Client: My target is an archaeal HicB-like antitoxin domain: MHEKLGINIVIRTEKMNGKSVFIVNNEEVGVADFGDTLEDAIENFKKSLALYLEVYPEKKDLFIKEETQTPLMVSRILI

The starting minibinder is: MKLTEKEREIIKEFAEDLKKMAKKYKDDPESLFRIAFMFAYEIGEENGDLEYILEIKEEIQEEIEEIIEEEEN

Predicted complex (target, then binder):
């Protein structure tokens, strides 16, 4: 049985030179990455997280799941 | 570019880790980009948007290039 990492992500966009850029981050450890599409941003984020965990291997325990879980859905409202 | 005093303190805290990762990934430009961005995000995310963070990443990228050049000489 292979353990999997369950990673909570926040997705937002910013405009750069008139184009939207996707930013993906994990607030628990403060890792982020970006891309021109959501798929690119997520793929880049996975690479950055792997590198982050090489620097701080003890942080891996924050994300280990014993069982596959349904994705979490989170929303933000403005008041 | 002008870094805040807090940002300068964060850079000092990861300097050894940056050197280790730069040496390990010296032949992998994509990983070096991700490493530079990873540390730039830690440094600058409280103070700015993505453009600000990318400016910090450029400075870290220059530091990585110097580390690699020193090892080759």
């Amino acid at each position: 049985m292979h353990e999997k990492l369950g990673i909570n992500i926040v997705i937002r966009t910013e405009k750069m030179n008139g184009k939207s850029v996707f930013i993906v981050n994990n607030e628990e450890v403060g890792v982020a990455d970006f891309g021109d599409t959501l798929e690119d941003a997520i793929e880049n984020f996975k690479k950055s997280l792997a590198l982050y965990l090489e620097v701080y291997p003890e942080k891996k325990d924050l994300f280990i799941k014993e069982e596959t879980q349904t994705p979490l859905m989170v929303s933000r409202i403005l008041i | 570019m002008k870094l805040t005093e807090k940002e300068r303190e964060i850079i000092k805290e990861f300097a050894e880790d940056l050197k280790k990762m730069a040496k390990k990934y010296k032949d992998d430009p994509e990983s070096l980009f991700r490493i530079a961005f990873m540390f730039a995000y830690e440094i600058g995310e409280e103070n700015g948007d993505l453009e600000y963070i990318l400016e910090i990443k450029e400075e870290i990228q220059e530091e990585i290039e110097e580390i690699i050049e020193e090892e080759e000489n």

Where does it sit?

Consultant: It covers a target helix carrying Leu51 and Val55, and neighbouring strands carrying Met16, Ile23 and Phe34. Structures and binding changes alike are computed, not measured, reflecting how a prediction model rates each variant's interface.

Client: What does E51D do, in the binder's third helix?

Consultant: Predicted binding is about the same. The shorter side chain trades packing on target Met16 for a hydrogen bond to the target's Asn17 backbone, apparently an even exchange.

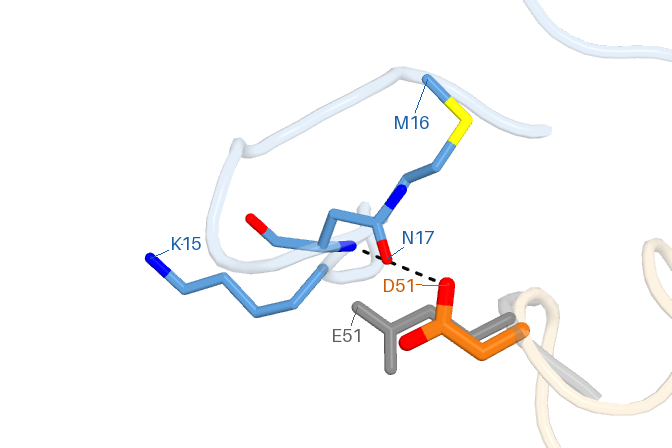
E51D near target Met16 and Asn17, with the old side chain gray, the new one orange and target residues blue. In every panel, a dashed line is a polar contact in that particular model; the description keeps to bonds found in a majority of the models.

Client: And Y25T+F37G+Y41V?

Consultant: It is predicted to bind far more weakly, and cannot be placed reliably on the target. In the parent, Tyr25 rests on target Leu51 and Glu54, while Phe37 and Tyr41 cover the target strand from Gly30 to Phe34. Losing these rings probably removes much of the buried surface, though their individual shares are unknown.

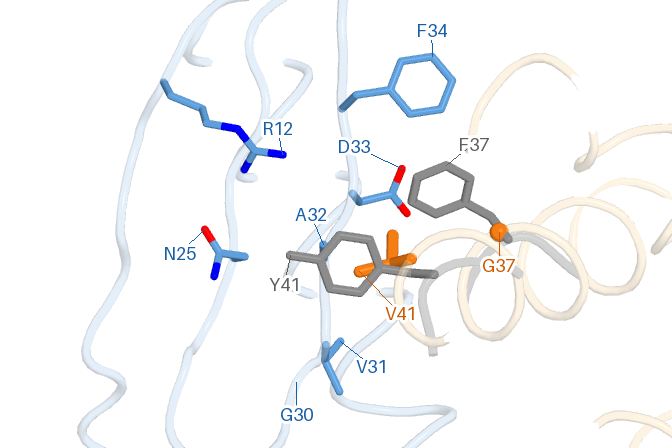
F37G and Y41V, overlaid on the parent's pose, near target Gly30 through Phe34.

Client: What about E42R, in the second helix?

Consultant: This mutation is predicted to strengthen binding. Glu42 only grazes target Tyr52, whereas arginine lies against target Gly30 and hydrogen-bonds to the backbone there and at Val29. Its reach and hydrogen-bond donors probably suit those carbonyls. The binder's first helix also shifts its contacts, with Lys20 meeting target Val55 and Tyr56. This variant becomes the parent.

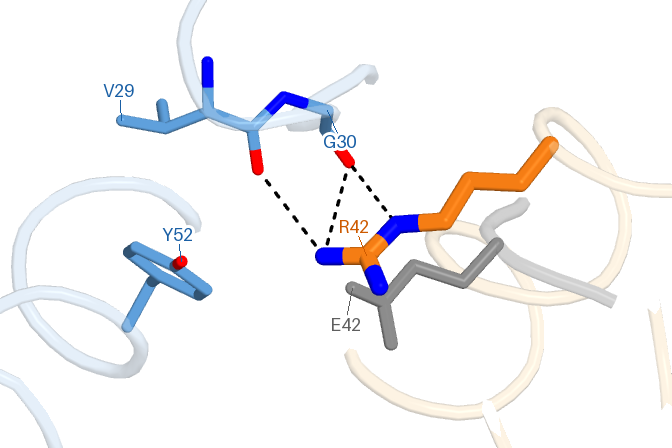
E42R with target Val29, Gly30 and Tyr52.

Client: How does S31A compare with that parent?

Consultant: The prediction is essentially unchanged. Both small side chains touch target Leu51, so the hydroxyl seems dispensable.

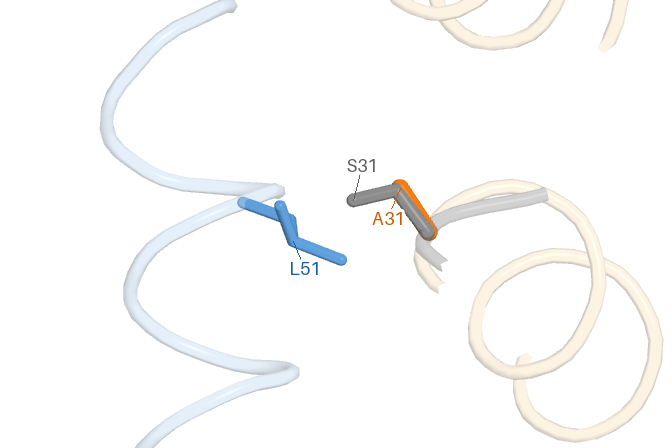
S31A beside target Leu51.

Client: What happens with K24E+Y41R+L50M?

Consultant: Together they are predicted to weaken binding greatly. Glu24 sits near the target's negative Glu54. Arg41 replaces tyrosine's hydrogen bond to target Arg12 with a meeting of positive charges. Met50 leaves target Val21 and Ile23 and touches Phe34. Repulsion is a plausible cause, but no mutation is isolated.

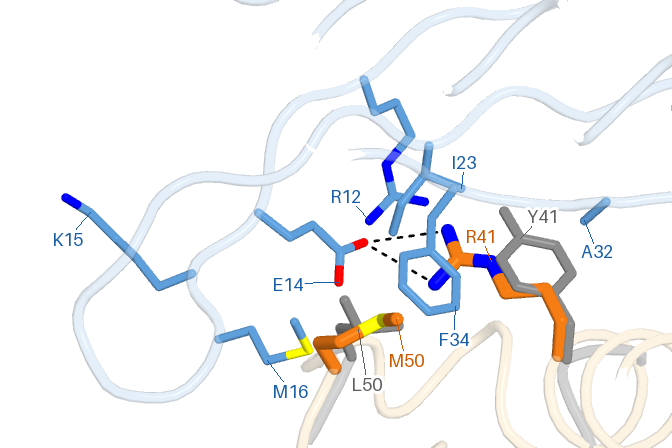
L50M and Y41R near target Arg12, Met16, Ile23 and Phe34.

Client: And S31E?

Consultant: It is predicted to bind more weakly. Glutamate still touches target Leu51, so the contacts offer little explanation. A larger, charged group may fit poorly beside that hydrophobic residue.

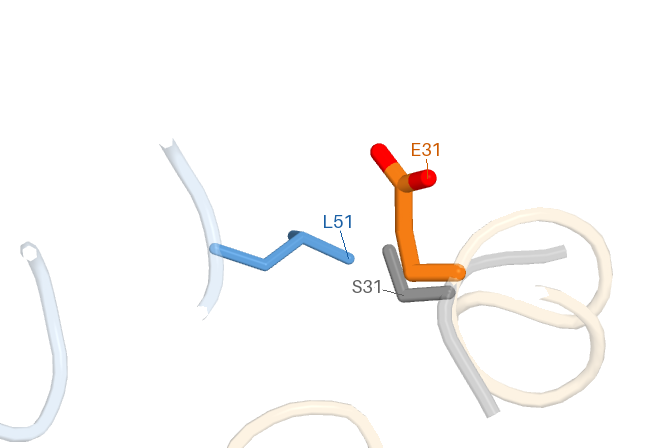
S31E beside target Leu51.

Client: What of Y25H+S31A+L50I?

Consultant: Predicted binding holds level. His25 keeps tyrosine's hydrogen bond to the target's Leu51 backbone, and Ala31 still touches that leucine. Like Leu50, Ile50 nestles against target Met16, Val21 and Ile23, and it adds packing on Glu14.

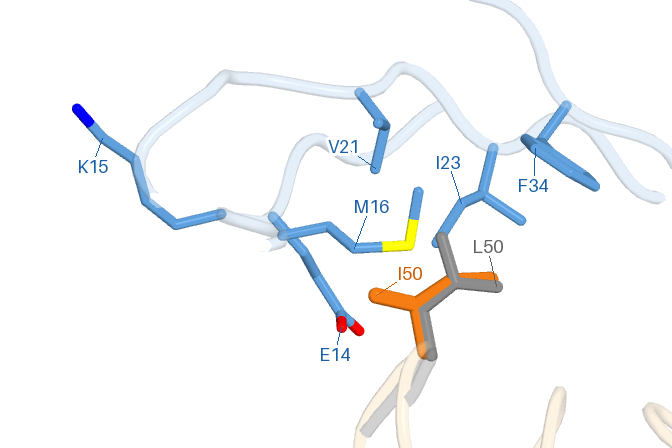
L50I among target Glu14, Met16, Val21 and Ile23.

Client: And F14N+E45K+L50I?

Consultant: This variant is predicted to bind more tightly. Glu45 has no lasting target contact, but Lys45 forms a salt bridge with target Glu27. Ile50 gains target Glu14 and Phe34 while leaving Val21, and binder position 14 makes no stable contact either way. The salt bridge is a likely contributor, although none of the mutations is tested alone. All three join Arg42 in the new parent.

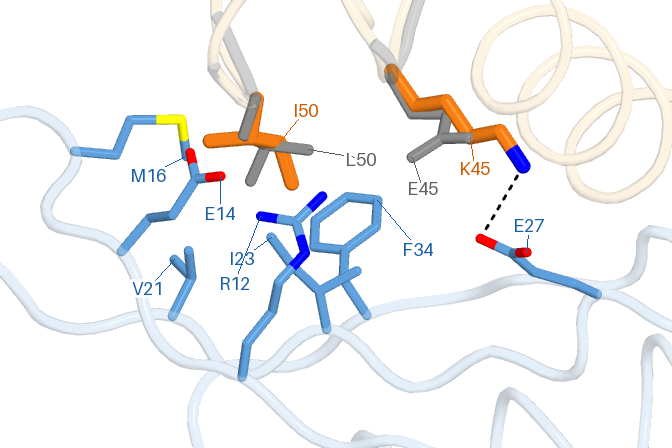
L50I and E45K with target Glu14, Met16, Ile23, Glu27 and Phe34.

Client: Does S31A matter in this background?

Consultant: It makes no appreciable difference to predicted binding. Alanine preserves serine's contact with target Leu51, so Ser31 stays.

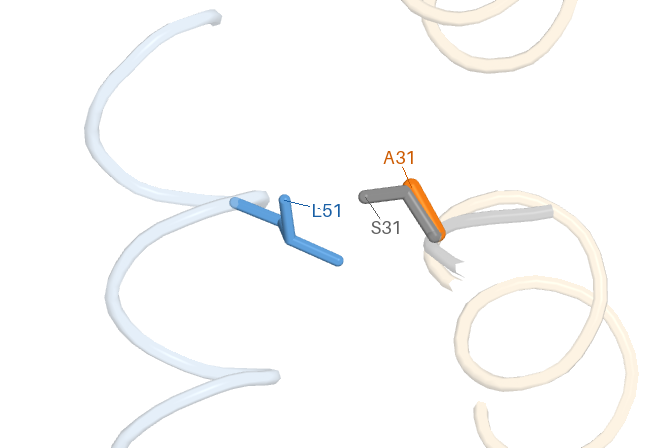
S31A next to target Leu51.

Client: What about Y25H alone, in the first helix?

Consultant: Binding is predicted to stay much the same. Histidine retains the packing and backbone hydrogen bond at target Leu51, exchanging target Val55 for Glu54. Either ring seems adequate.

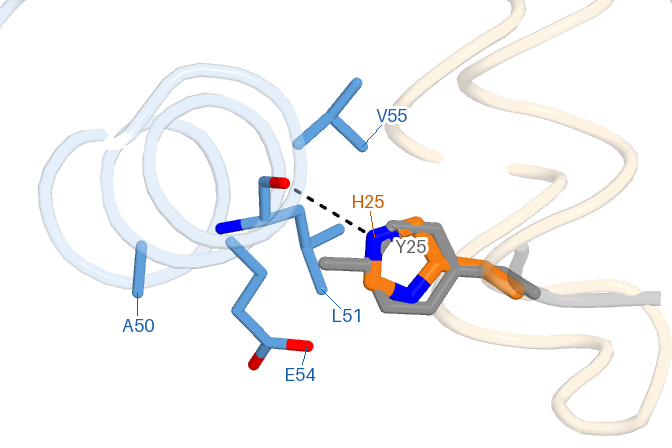
Y25H with target Leu51, Glu54 and Val55.

Client: And I50N, at the start of the third helix?

Consultant: That is predicted to weaken binding. Asparagine loses isoleucine's packing on target Ile23 and Phe34, and the backbone hydrogen bond to target Glu14 gives way to a bond with the Lys15 backbone. A polar amide probably compensates poorly for lost hydrophobic contact.

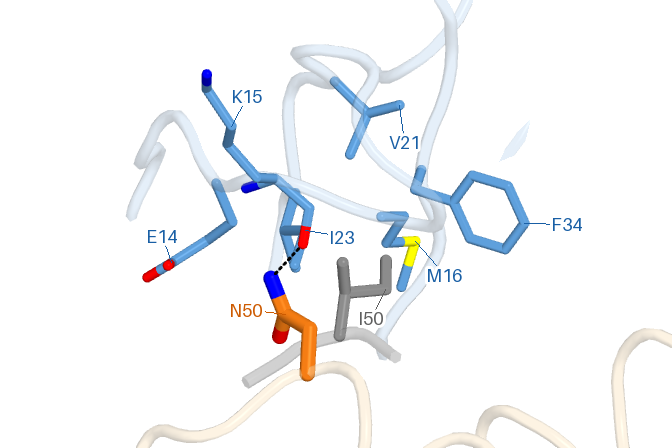
I50N near target Glu14, Lys15, Ile23 and Phe34.

Client: How does Y25H+D28S+D49G fare?

Consultant: No real change in binding is predicted. His25 again holds target Leu51, and binder loop position 28 has no persistent target contact. Gly49 removes a negative charge near target Glu14, with no evident benefit in this combination.

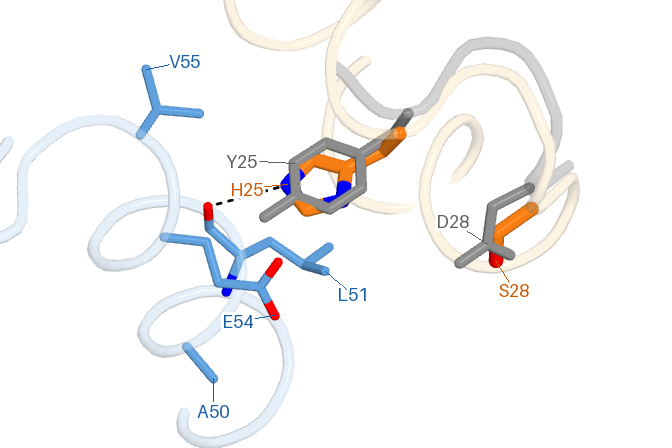
Y25H and D28S, with target Leu51, Glu54 and Val55.

Client: And Y25H+R34H+Q61E?

Consultant: Predicted binding is comparable to the parent's. Arg34 forms a salt bridge with target Asp33, hydrogen-bonds to Asn44 and lies against Leu51 and the like-charged Lys47. His34 makes a hydrogen bond to Asp33 and touches Asn44, while binder Glu30 pairs with Lys47. His25 behaves as before, and position 61 has no stable target contact.

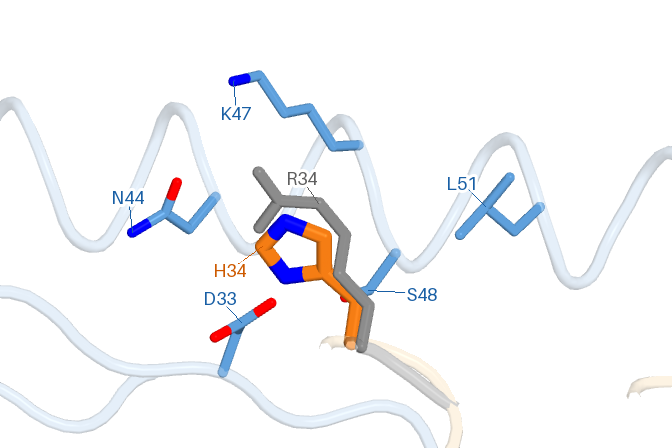
R34H with target Asp33, Asn44, Lys47 and Leu51.

Client: What does R34H do by itself?

Consultant: It too leaves predicted binding about level. The salt bridge to target Asp33 becomes a hydrogen bond, a loss perhaps offset by less repulsion from target Lys47, which again pairs with binder Glu30.

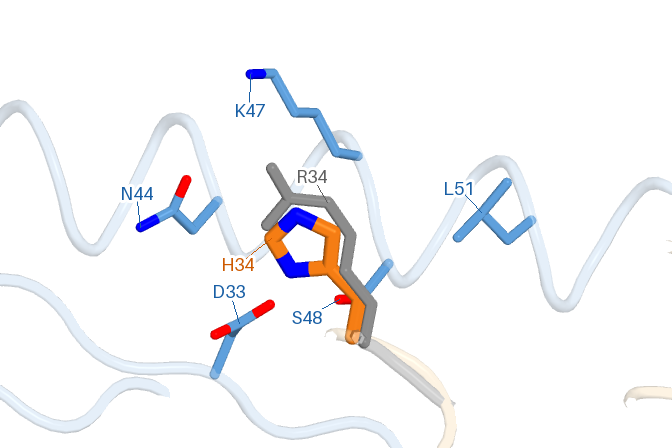
R34H near target Asp33, Asn44 and Lys47.

Client: And K23V+R34H+E71A?

Consultant: The prediction hardly moves. His34 keeps a polar link to target Asp33, this time without the Glu30 salt bridge. Binder positions 23 and 71 do not consistently reach the target.

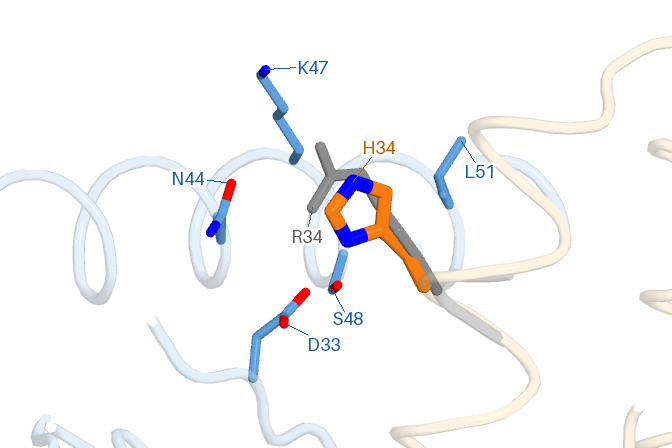
R34H beside target Asp33 and Asn44.

Client: What about K20Y+R34V+K45G?

Consultant: This combination is predicted to bind much more weakly. Tyr20 keeps target Val55 but loses Tyr56. Val34 touches target Ser48 and Leu51 but cannot replace arginine's polar bonds to Asp33 and Asn44. Gly45 gives up the salt bridge to target Glu27 and may also loosen the helix. Any of these could contribute.

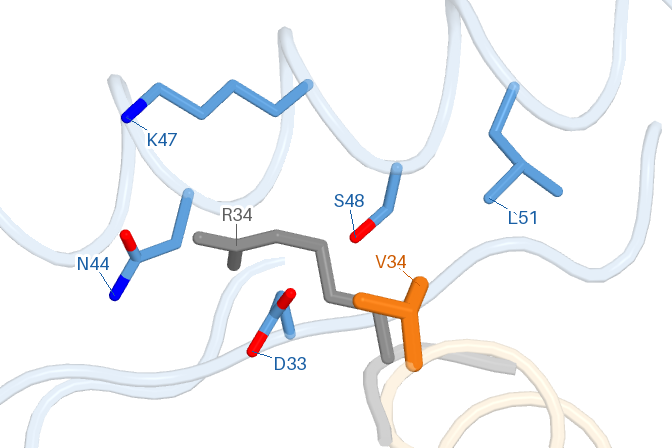
R34V with target Asp33, Asn44, Ser48 and Leu51.

Client: Which design comes out best overall?

Consultant: F14N+E42R+E45K+L50I, which has a confidently modelled interface and is predicted to bind more tightly than the start: MKLTEKEREIIKENAEDLKKMAKKYKDDPESLFRIAFMFAYRIGKENGDIEYILEIKEEIQEEIEEIIEEEEN

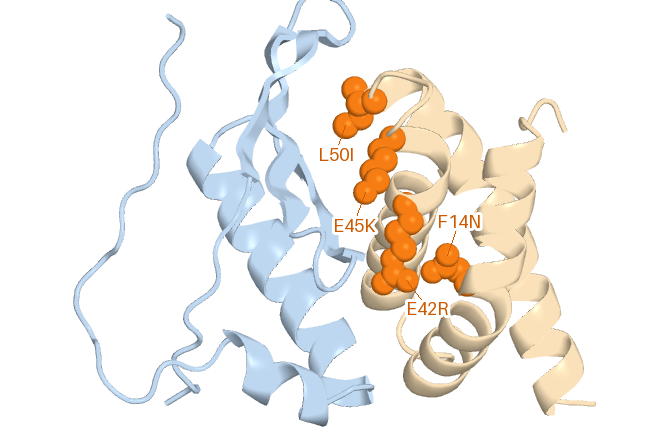
The final complex, with the target pale blue, the binder pale orange and side chains that differ from the start as orange spheres.

Client: So what does this target want from a binder?

Consultant: The predictions favor a hydrophobic centre with well-matched polar edges. Binder Phe37 and Tyr41 cover the target's strands, Met21 and Met38 meet its helix, and position 50 suits leucine or isoleucine against target Met16 and Ile23. Beside target Leu51, position 25 accepts tyrosine or histidine, and position 31 suits serine or alanine.

At the edges, they favor Arg42 reaching the target backbone at Gly30 and, less certainly, Lys45 facing target Glu27. Position 34 accepts arginine or histidine, both able to bond with target Asp33.

They disfavor glutamate at 31 and asparagine at 50. From combined mutations only, they also argue against stripping the aromatic rings, placing like charges near target Arg12 and Glu54, or abandoning the polar links to target Asp33 and Glu27.